A glutamate sits in the middle of an acidic strand of the target, with an aspartate two places away on either side. That strand and the helical residues beside it form the site for a nanobody designed against bacterial cyclic pyranopterin monophosphate synthase, an enzyme of molybdenum cofactor biosynthesis. All structures and binding effects described here are computed, not measured.

Target sequence: MQTQMIDVGAKETTRREATASGAIRMKPETAQMTQSATLPKGNALETARVAAILAAKNTPQIIPLCHPLLLSGVDCDFEIDLENGVITATASVRCSGQTGVEMEALTAVSAALLTIYDMTKGVDETLEIENIVLRKKTGGKSGDFVRV

Starting nanobody: EVQLVESGGGLVQPGGSLRLSCAASGFPFSLSAMYWVRQAPGKGLEWVATILGGNNKTYYVDSVKGRFTISRDNAKKSLYLQMNSLRAEDTAVYYCARGRLIVRSSGALTMRIDYRGQGTLVTVSS

Predicted complex (target, then binder):
């Protein structure tokens, strides 16, 4: 069985966007420290946002069969649920290109959550990353995807 | 069951003061971001003030800065809004609300309200 990169050279260049989300579960007090930027390693959400951007740009270095793309935008938002000790990262990636950016969005979320994990592991032994999923993609010839 | 019950509304003259209270139950109050929002007659919902769970940082809409103070008593599971120097444009139904903090890529903080009480009427009139 062969691993093979898909030839996209004949595909139309279109405006493409993808959104992914994922969560990290922690103790409520760890989530408080993250919200307040009082962790020993500093501001985890700011660091994770930068990590998401870098990961989106470097996706072909991580995911071997992804085509290199010139990204036009990367956003990463965080929702903080102190009550349940959950931080949800949502990343949106945009490009003009011949293939979608769903792997860039998923990689961005993964890197953001791993960064939060790294910056909280010294104060919390219960960390779980969960529910990394594609939420939406648009601009492909096969139509849009929206997860409900 | 989550419950939020507001009280302390009433009729007050311009320049006067009122203190609103909100009794909360059914959730870990001290960890929740809490809000006051208001709805003037014939208008949409307007955010007034926020107090975060955990660190108790506070935020206000510009029109009330210096006049209104949000506070909480975690032992009593109560949220307060001290309103001073009241103006006619402060007339509204005031709601106690709970929600979640969203940190945007821009650095902006936005709120998603997931529960709101029934409200208490504040009328500021001569």
């Amino acid at each position: 069985m062969q691993t093979q990169m898909i030839d996209v050279g004949a595909k139309e260049t279109t405006r493409r966007e993808a959104t992914a989300s994922g969560a990290i579960r922690m103790k409520p007090e760890t989530a408080q420290m993250t919200q307040s930027a009082t962790l020993p390693k500093g501001n985890a959400l700011e660091t994770a946002r930068v990590a998401a951007i870098l990961a989106a740009k470097n996706t072909p270095q991580i995911i071997p069969l992804c085509h290199p793309l010139l990204l036009s935008g990367v956003d990463c938002d965080f929702e903080i649920d102190l009550e349940n000790g959950v931080i949800t990262a949502t990343a949106s990636v945009r490009c003009s290109g011949q293939t979608g950016v769903e792997m860039e969005a998923l990689t961005a979320v993964s890197a953001a959550l791993l960064t939060i994990y790294d910056m909280t592991k010294g104060v919390d032994e219960t960390l779980e990353i969960e529910n990394i999923v594609l939420r939406k993609k648009t601009g492909g010839k096969s139509g849009d995807f929206v997860r409900v | 069951e989550v419950q939020l019950v507001e009280s302390g509304g009433g009729l007050v003259q311009p320049g006067g003061s009122l203190r609103l209270s909100c009794a909360a139950s059914g959730f870990p109050f001290s960890l929740s971001a809490m809000y006051w929002v208001r709805q003037a007659p014939g208008k949409g919902l307007e955010w007034v003030a926020t107090i975060l769970g955990g660190n108790n940082k506070t935020y206000y809409v510009d029109s009330v800065k210096g006049r209104f103070t949000i506070s909480r008593d975690n032992a009593k599971k109560s949220l307060y809004l001290q309103m001073n120097s009241l103006r006619a444009e402060d007339t509204a139904v005031y709601y106690c609300a709970r929600g979640r903090l969203i940190v945007r890529s821009s650095g902006a903080l936005t709120m998603r309200i997931d529960y709101r009480g029934q409200g208490t009427l504040v009328t500021v009139s001569s």

Residues are numbered sequentially along each chain, not by an antibody scheme. In the starting model, the nanobody's CDR3 lies along the strand, with Leu101 and Val103 making main-chain hydrogen bonds to target Ile80 and Phe78. CDR1 rests against target Leu82 and Glu83, while CDR2 reaches target Gln35 and Ser36 on a helix. Each mutant carries one swap and is compared with the incumbent, the best design so far, from which it is made.

## Mutant 1: R104E

Replacing Arg104 in CDR3 with glutamate is predicted to be severely damaging. The arginine forms a salt bridge with target Asp77, and the swap would put a negative charge against an already acidic strand. Repulsion is a likely cause, although the mutant yields no reliable model of the complex in which to check it. Arg104 stays.

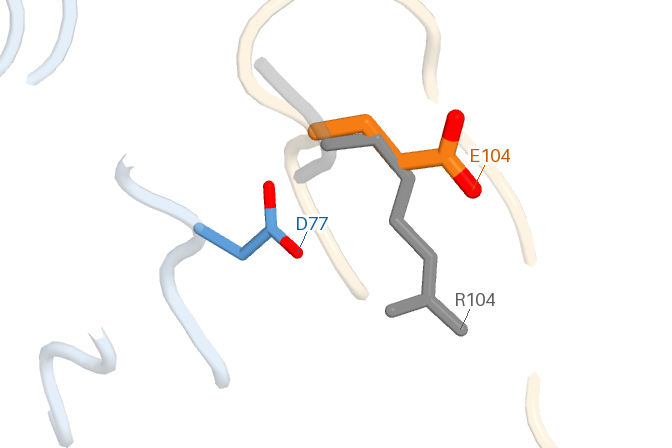
The R104E swap beside target Asp77, with the old side chain in gray, the new one in orange and target residues in blue. The close-ups each come from a single predicted structure, whose polar contacts are dashed; the text follows the consensus of the predictions, so the two can differ.

## Mutant 2: P28T

Predicted binding is improved when threonine replaces Pro28 in CDR1. Proline only rests against target Glu83. Threonine keeps that contact and adds hydrogen bonds to Glu83 through both its side chain and its backbone. It has a hydroxyl and a backbone NH, donors that proline lacks and that plausibly suit a carboxylate. This mutant becomes the incumbent.

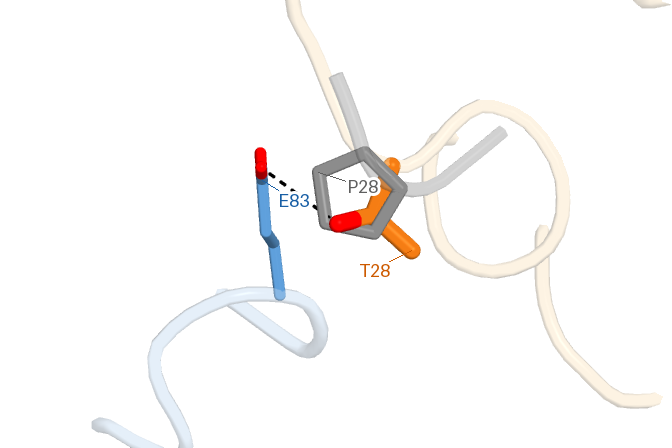
The P28T swap, shown with target Glu83.

## Mutant 3: F27Y

Tyrosine in place of Phe27 in CDR1 is predicted to be tolerated, with no clear gain. Either ring only grazes target Glu83, so the added hydroxyl appears to find no useful partner. A hydrogen bond from binder Ser105 to target Asp77 disappears without evident cost. The incumbent keeps Phe27.

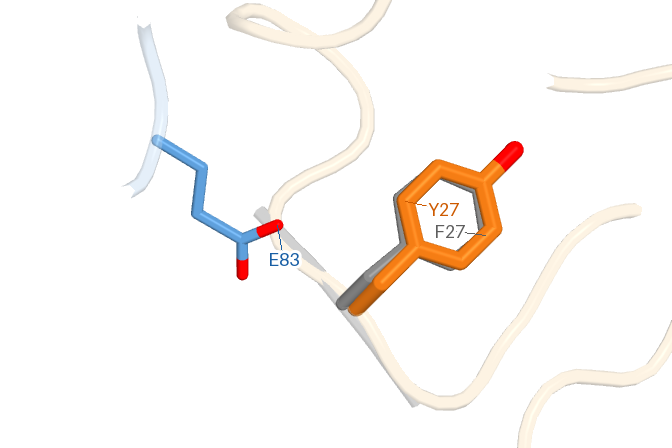
The F27Y swap, shown with target Glu83.

## Mutant 4: R104V

With valine at CDR3 position 104, predicted binding is greatly reduced. Valine cannot reproduce the arginine's salt bridge to target Asp77, and the nanobody can no longer be placed on the target with confidence. Because valine is uncharged, the result suggests that losing the arginine is costly even when no repulsion is introduced. The swap is dropped.

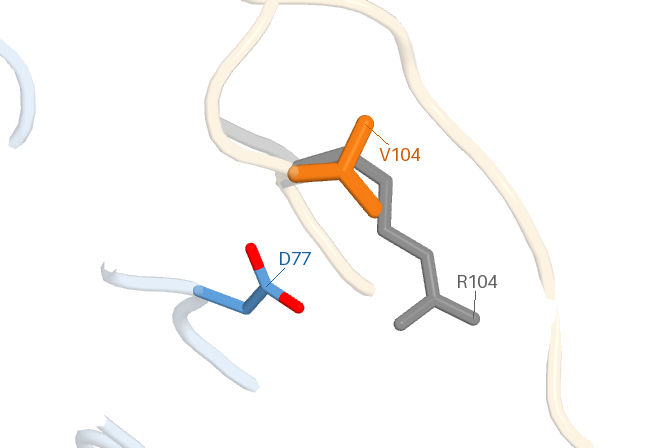
The R104V swap, with target Asp77 drawn.

## Mutant 5: R112F

Exchanging Arg112 in CDR3 for phenylalanine is predicted to be very harmful. The arginine pairs with target Glu79, the central glutamate of the strand, and a nonpolar ring offers that carboxylate no countercharge. The lost salt bridge is the probable cause, though the mutant's binding geometry is too uncertain to interpret. Arg112 is retained.

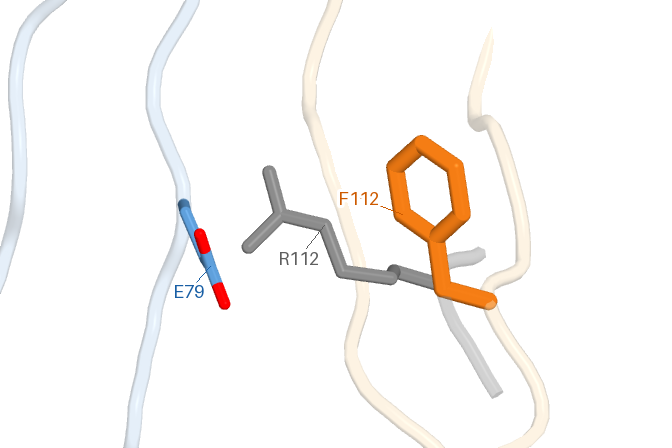
The R112F swap, with target Glu79 drawn.

## Mutant 6: R100N

Asparagine in place of Arg100 in CDR3 is predicted to be advantageous. The arginine lies against target Glu79 and Asp81 and forms salt bridges with both. Asparagine still touches both, hydrogen bonds to Glu79 and also contacts target Ile80. Elsewhere, binder Ser105 loses a hydrogen bond to target Asp77.

A compact amide may fit this spot well enough to outweigh the lost charge pairing, so an acidic surface need not call for arginine everywhere. The new incumbent carries P28T and R100N.

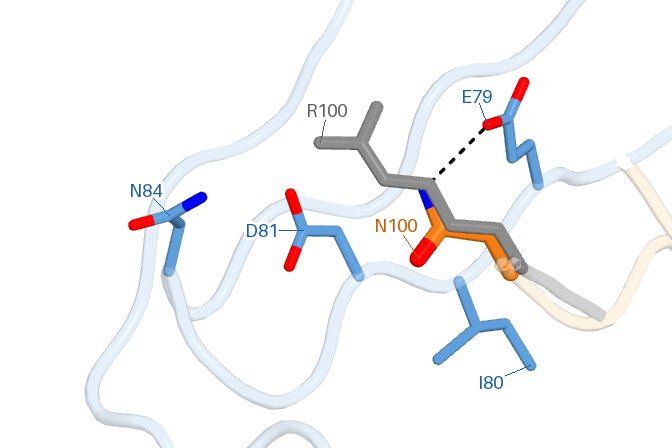
The R100N swap among target Glu79, Ile80, Asp81 and Asn84.

## Mutant 7: F27S

Shrinking Phe27 in CDR1 to serine is predicted to be highly damaging. The phenylalanine only brushes target Glu83, and serine makes no consistent contact with the target. Its neighbors also lose contacts: binder Thr28 gives up its backbone hydrogen bond to Glu83, and binder Leu31 no longer rests on that residue. Since tyrosine is tolerated here, an aromatic ring probably supports the shape of CDR1. Phe27 stays.

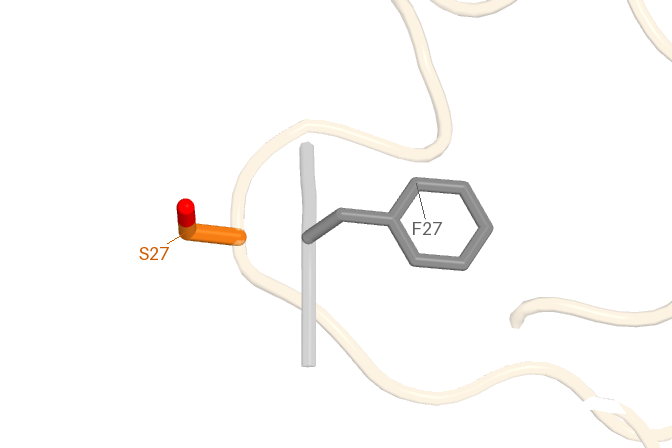
The F27S swap, with the old binder overlaid on the new pose and no target residue near enough to draw.

## Mutant 8: G54M

Predicted binding is reduced when Gly54 in CDR2 becomes methionine. Glycine makes only glancing contact with target Gln32 and Leu82. Methionine settles against Gln32, and binder Val103 gains contact with target Leu45, but binder Gly53 loses its backbone hydrogen bond to target Gln35. The added packing may come at the price of a loop shape that glycine adopts more easily. The incumbent stands.

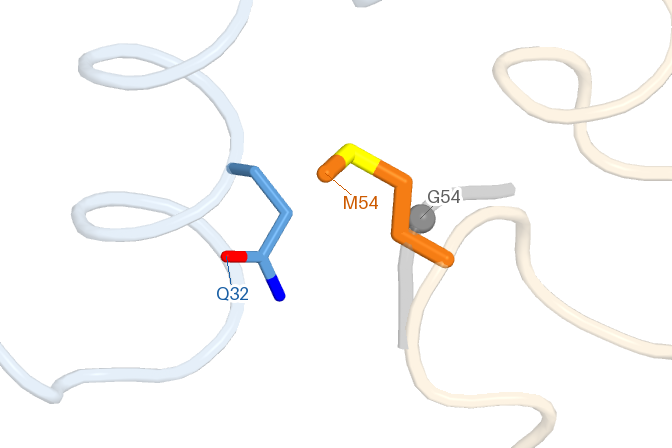
The G54M swap, shown with target Gln32.

## Mutant 9: R104Y

Tyrosine at CDR3 position 104 is predicted to be strongly harmful. The ring lies against target Asp77 in place of the arginine's salt bridge, and binder Ser105 regains its hydrogen bond to the same aspartate. Neither contact compensates. With acidic, aliphatic and aromatic replacements all faring badly, the positive charge and reach of Arg104 seem to be what matter, and the arginine is kept.

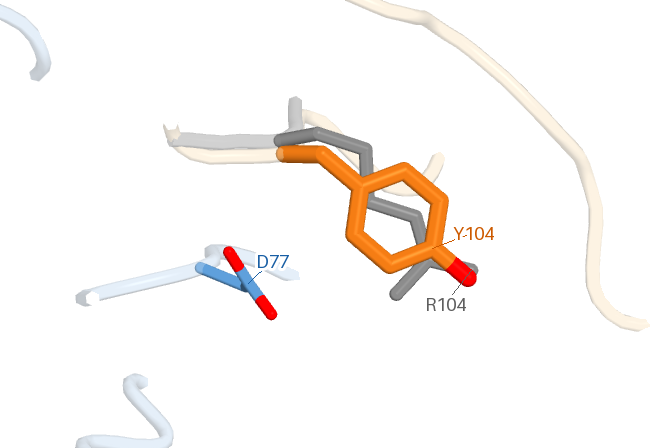
The R104Y swap, shown with target Asp77.

## Mutant 10: G54E

Putting glutamate in place of Gly54 in CDR2 is predicted to be damaging. Where glycine hardly meets the target, glutamate contacts and hydrogen bonds to target Gln32, and binder Ser105 recovers its bond to target Asp77. However, binder Thr28 loses its side-chain hydrogen bond to target Glu83, and binder Gly53 again loses its bond to target Gln35. Two chemically different side chains disturb the same neighbor, which suggests that this loop prefers glycine. Gly54 remains.

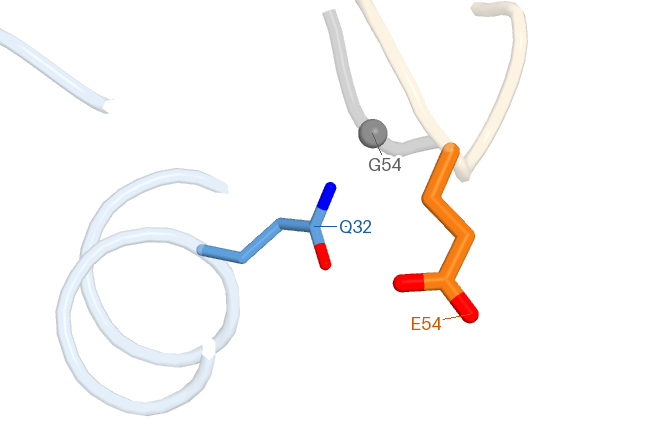
The G54E swap, with target Gln32 drawn.

## Mutant 11: T28Y

When Thr28 in CDR1 gives way to tyrosine, predicted binding is reduced. Tyrosine still leans on target Glu83, but the backbone and side-chain hydrogen bonds are gone. Like the starting proline, it supplies packing alone. Threonine's advantage therefore seems to depend on a hydroxyl held close to the backbone, where both can engage the glutamate. Thr28 is carried forward.

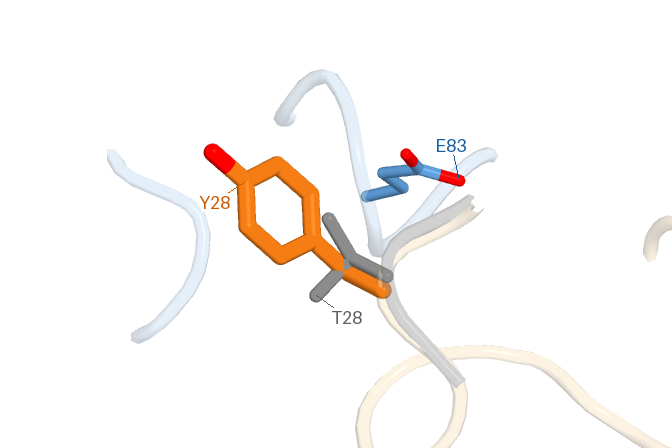
The T28Y swap, with target Glu83 drawn.

## Mutant 12: R98E

Changing Arg98, at the base of CDR3, to glutamate is predicted to be severely harmful. In the incumbent, this arginine forms a salt bridge with target Glu83. The swap brings like charges together, presumably turning attraction into repulsion, and binder Thr28 loses its backbone hydrogen bond to Glu83 as well. The return of the bond between binder Ser105 and target Asp77 does not offset this, and Arg98 stays.

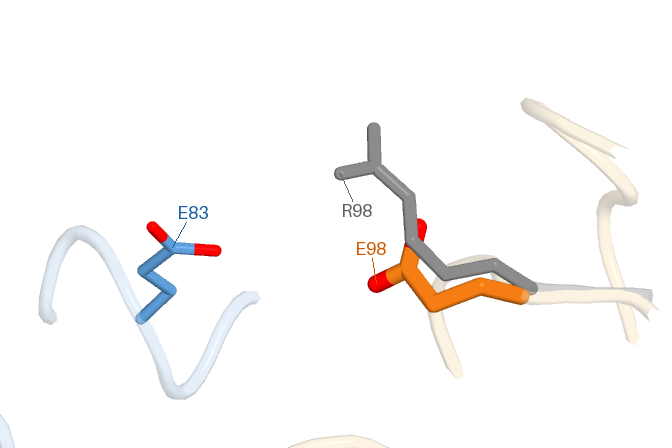
The R98E swap, shown with target Glu83.

## Mutant 13: A33N

Predicted binding is greatly improved by asparagine in place of Ala33 in CDR1. Alanine has no lasting contact with the target, whereas the longer, polar asparagine hydrogen bonds to target Gln35. Side-chain amides make good partners because each can both donate and accept.

Several contacts lapse: the side-chain hydrogen bond of binder Thr28 to target Glu83, the packing of binder Leu31 against Glu83, and the backbone bond of binder Gly53 to Gln35. Asn33 may offer a better way to hold Gln35, though the contacts alone do not explain so large a gain. A33N joins P28T and R100N in the incumbent.

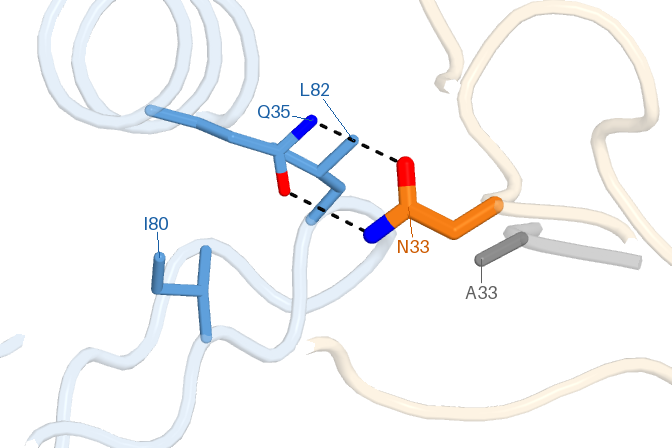
The A33N swap among target Gln35, Ile80 and Leu82.

## Mutant 14: S32T

Swapping Ser32 in CDR1 for threonine is predicted to be harmless but of no clear benefit. Serine just skims target Glu83, and threonine has no persistent target contact. Binder Thr28 regains its side-chain hydrogen bond to Glu83 with little effect on the outcome. Either small hydroxyl residue seems adequate here, and the incumbent retains Ser32.

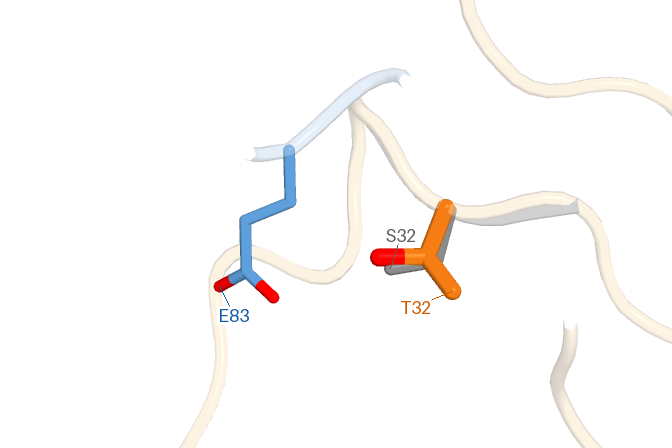
The S32T swap, shown with target Glu83.

## Mutant 15: R98Y

Tyrosine in place of Arg98 in CDR3 is predicted to be harmful. The salt bridge to target Glu83 dwindles to a marginal contact, and binder Arg112 loses its packing against target Glu79. The penalty is milder than that of R98E, as expected if removing an attraction costs less than reversing it, although the two swaps are made on different incumbents. Arg98 is kept.

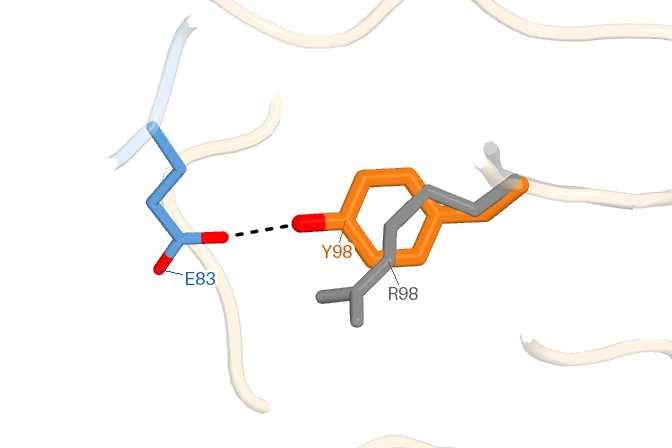
The R98Y swap, with target Glu83 drawn.

## Mutant 16: R112Y

Predicted binding is reduced with tyrosine at CDR3 position 112. Arg112 both lies against target Glu79 and pairs with its charge, while tyrosine scarcely reaches it. Both aromatic replacements thus point to a need for the salt bridge. This loss is smaller than with phenylalanine, which could reflect either the hydroxyl or the swaps adopted in between. The incumbent is unchanged.

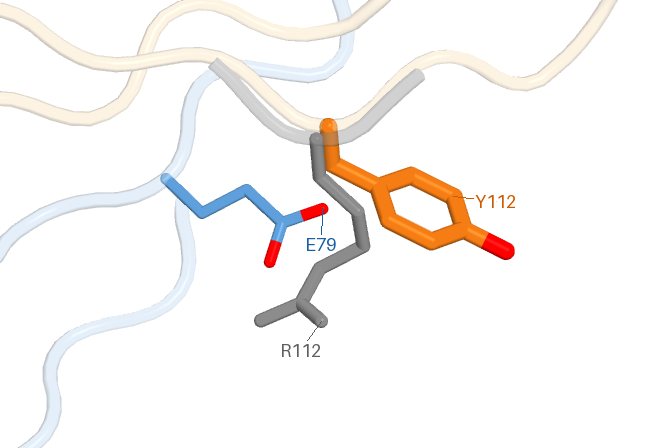
The R112Y swap, shown with target Glu79.

## Mutant 17: N55Y

With tyrosine replacing Asn55 in CDR2, predicted binding is essentially unchanged. Asparagine hydrogen bonds to target Ser36, whereas the ring spreads over target Gln32, Met33 and Ser36. Binder Thr28 recovers its side-chain bond to target Glu83, and binder Leu31 gains a main-chain hydrogen bond with Glu83 and contact with the target's own Pro28. These additions may simply balance the lost bond to Ser36, a reminder that more contacts need not mean a better design. Asn55 stays.

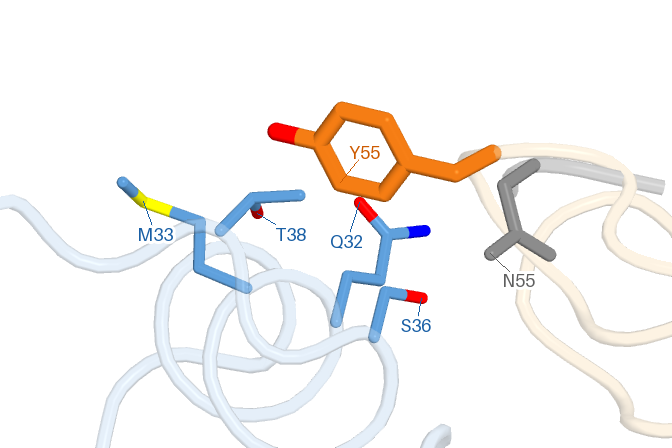
The N55Y swap among target Gln32, Met33, Ser36 and Thr38.

## The resulting design

The best design overall is mutant 13, which combines P28T, A33N and R100N. Its predicted binding is greatly improved over that of the starting nanobody, and its interface is modelled with confidence.

Final nanobody: EVQLVESGGGLVQPGGSLRLSCAASGFTFSLSNMYWVRQAPGKGLEWVATILGGNNKTYYVDSVKGRFTISRDNAKKSLYLQMNSLRAEDTAVYYCARGNLIVRSSGALTMRIDYRGQGTLVTVSS

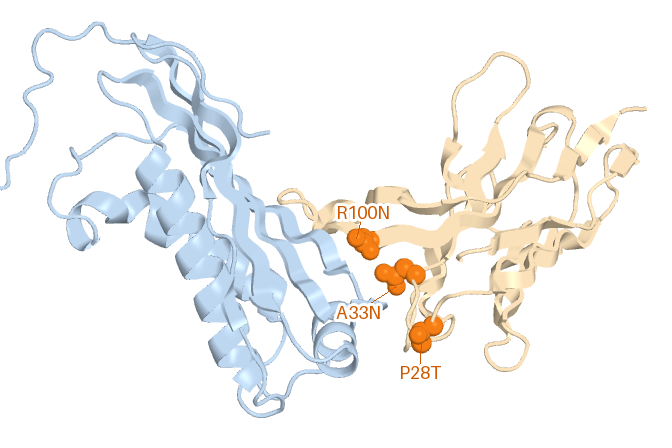
The whole final complex, with the target in pale blue, the binder in pale orange and the side chains that differ from the start as orange spheres.

## What the target asks of a binder

The predictions favor a CDR3 that pairs its backbone with the target strand, through Leu101 and Val103, and meets the acidic side chains with well-placed arginines. Binder Arg104 serves target Asp77, Arg112 serves Glu79, and Arg98 serves Glu83. Every replacement tried at these positions reduces predicted binding, and at 104 the loss is always large.

Elsewhere on the binder, the models favor short polar side chains: Asn100 against target Glu79, Ile80 and Asp81, Thr28 at target Glu83, and especially Asn33 at target Gln35. They also favor an aromatic ring at binder position 27 and glycine at 54, probably for loop shape. Binder position 32 accepts serine or threonine, and 55 accepts asparagine or tyrosine.

The swaps to avoid, by these predictions, are those that neutralize or reverse the charge at binder positions 98, 104 and 112, remove the ring at 27, or add bulk at 28 or 54 at the expense of backbone hydrogen bonds.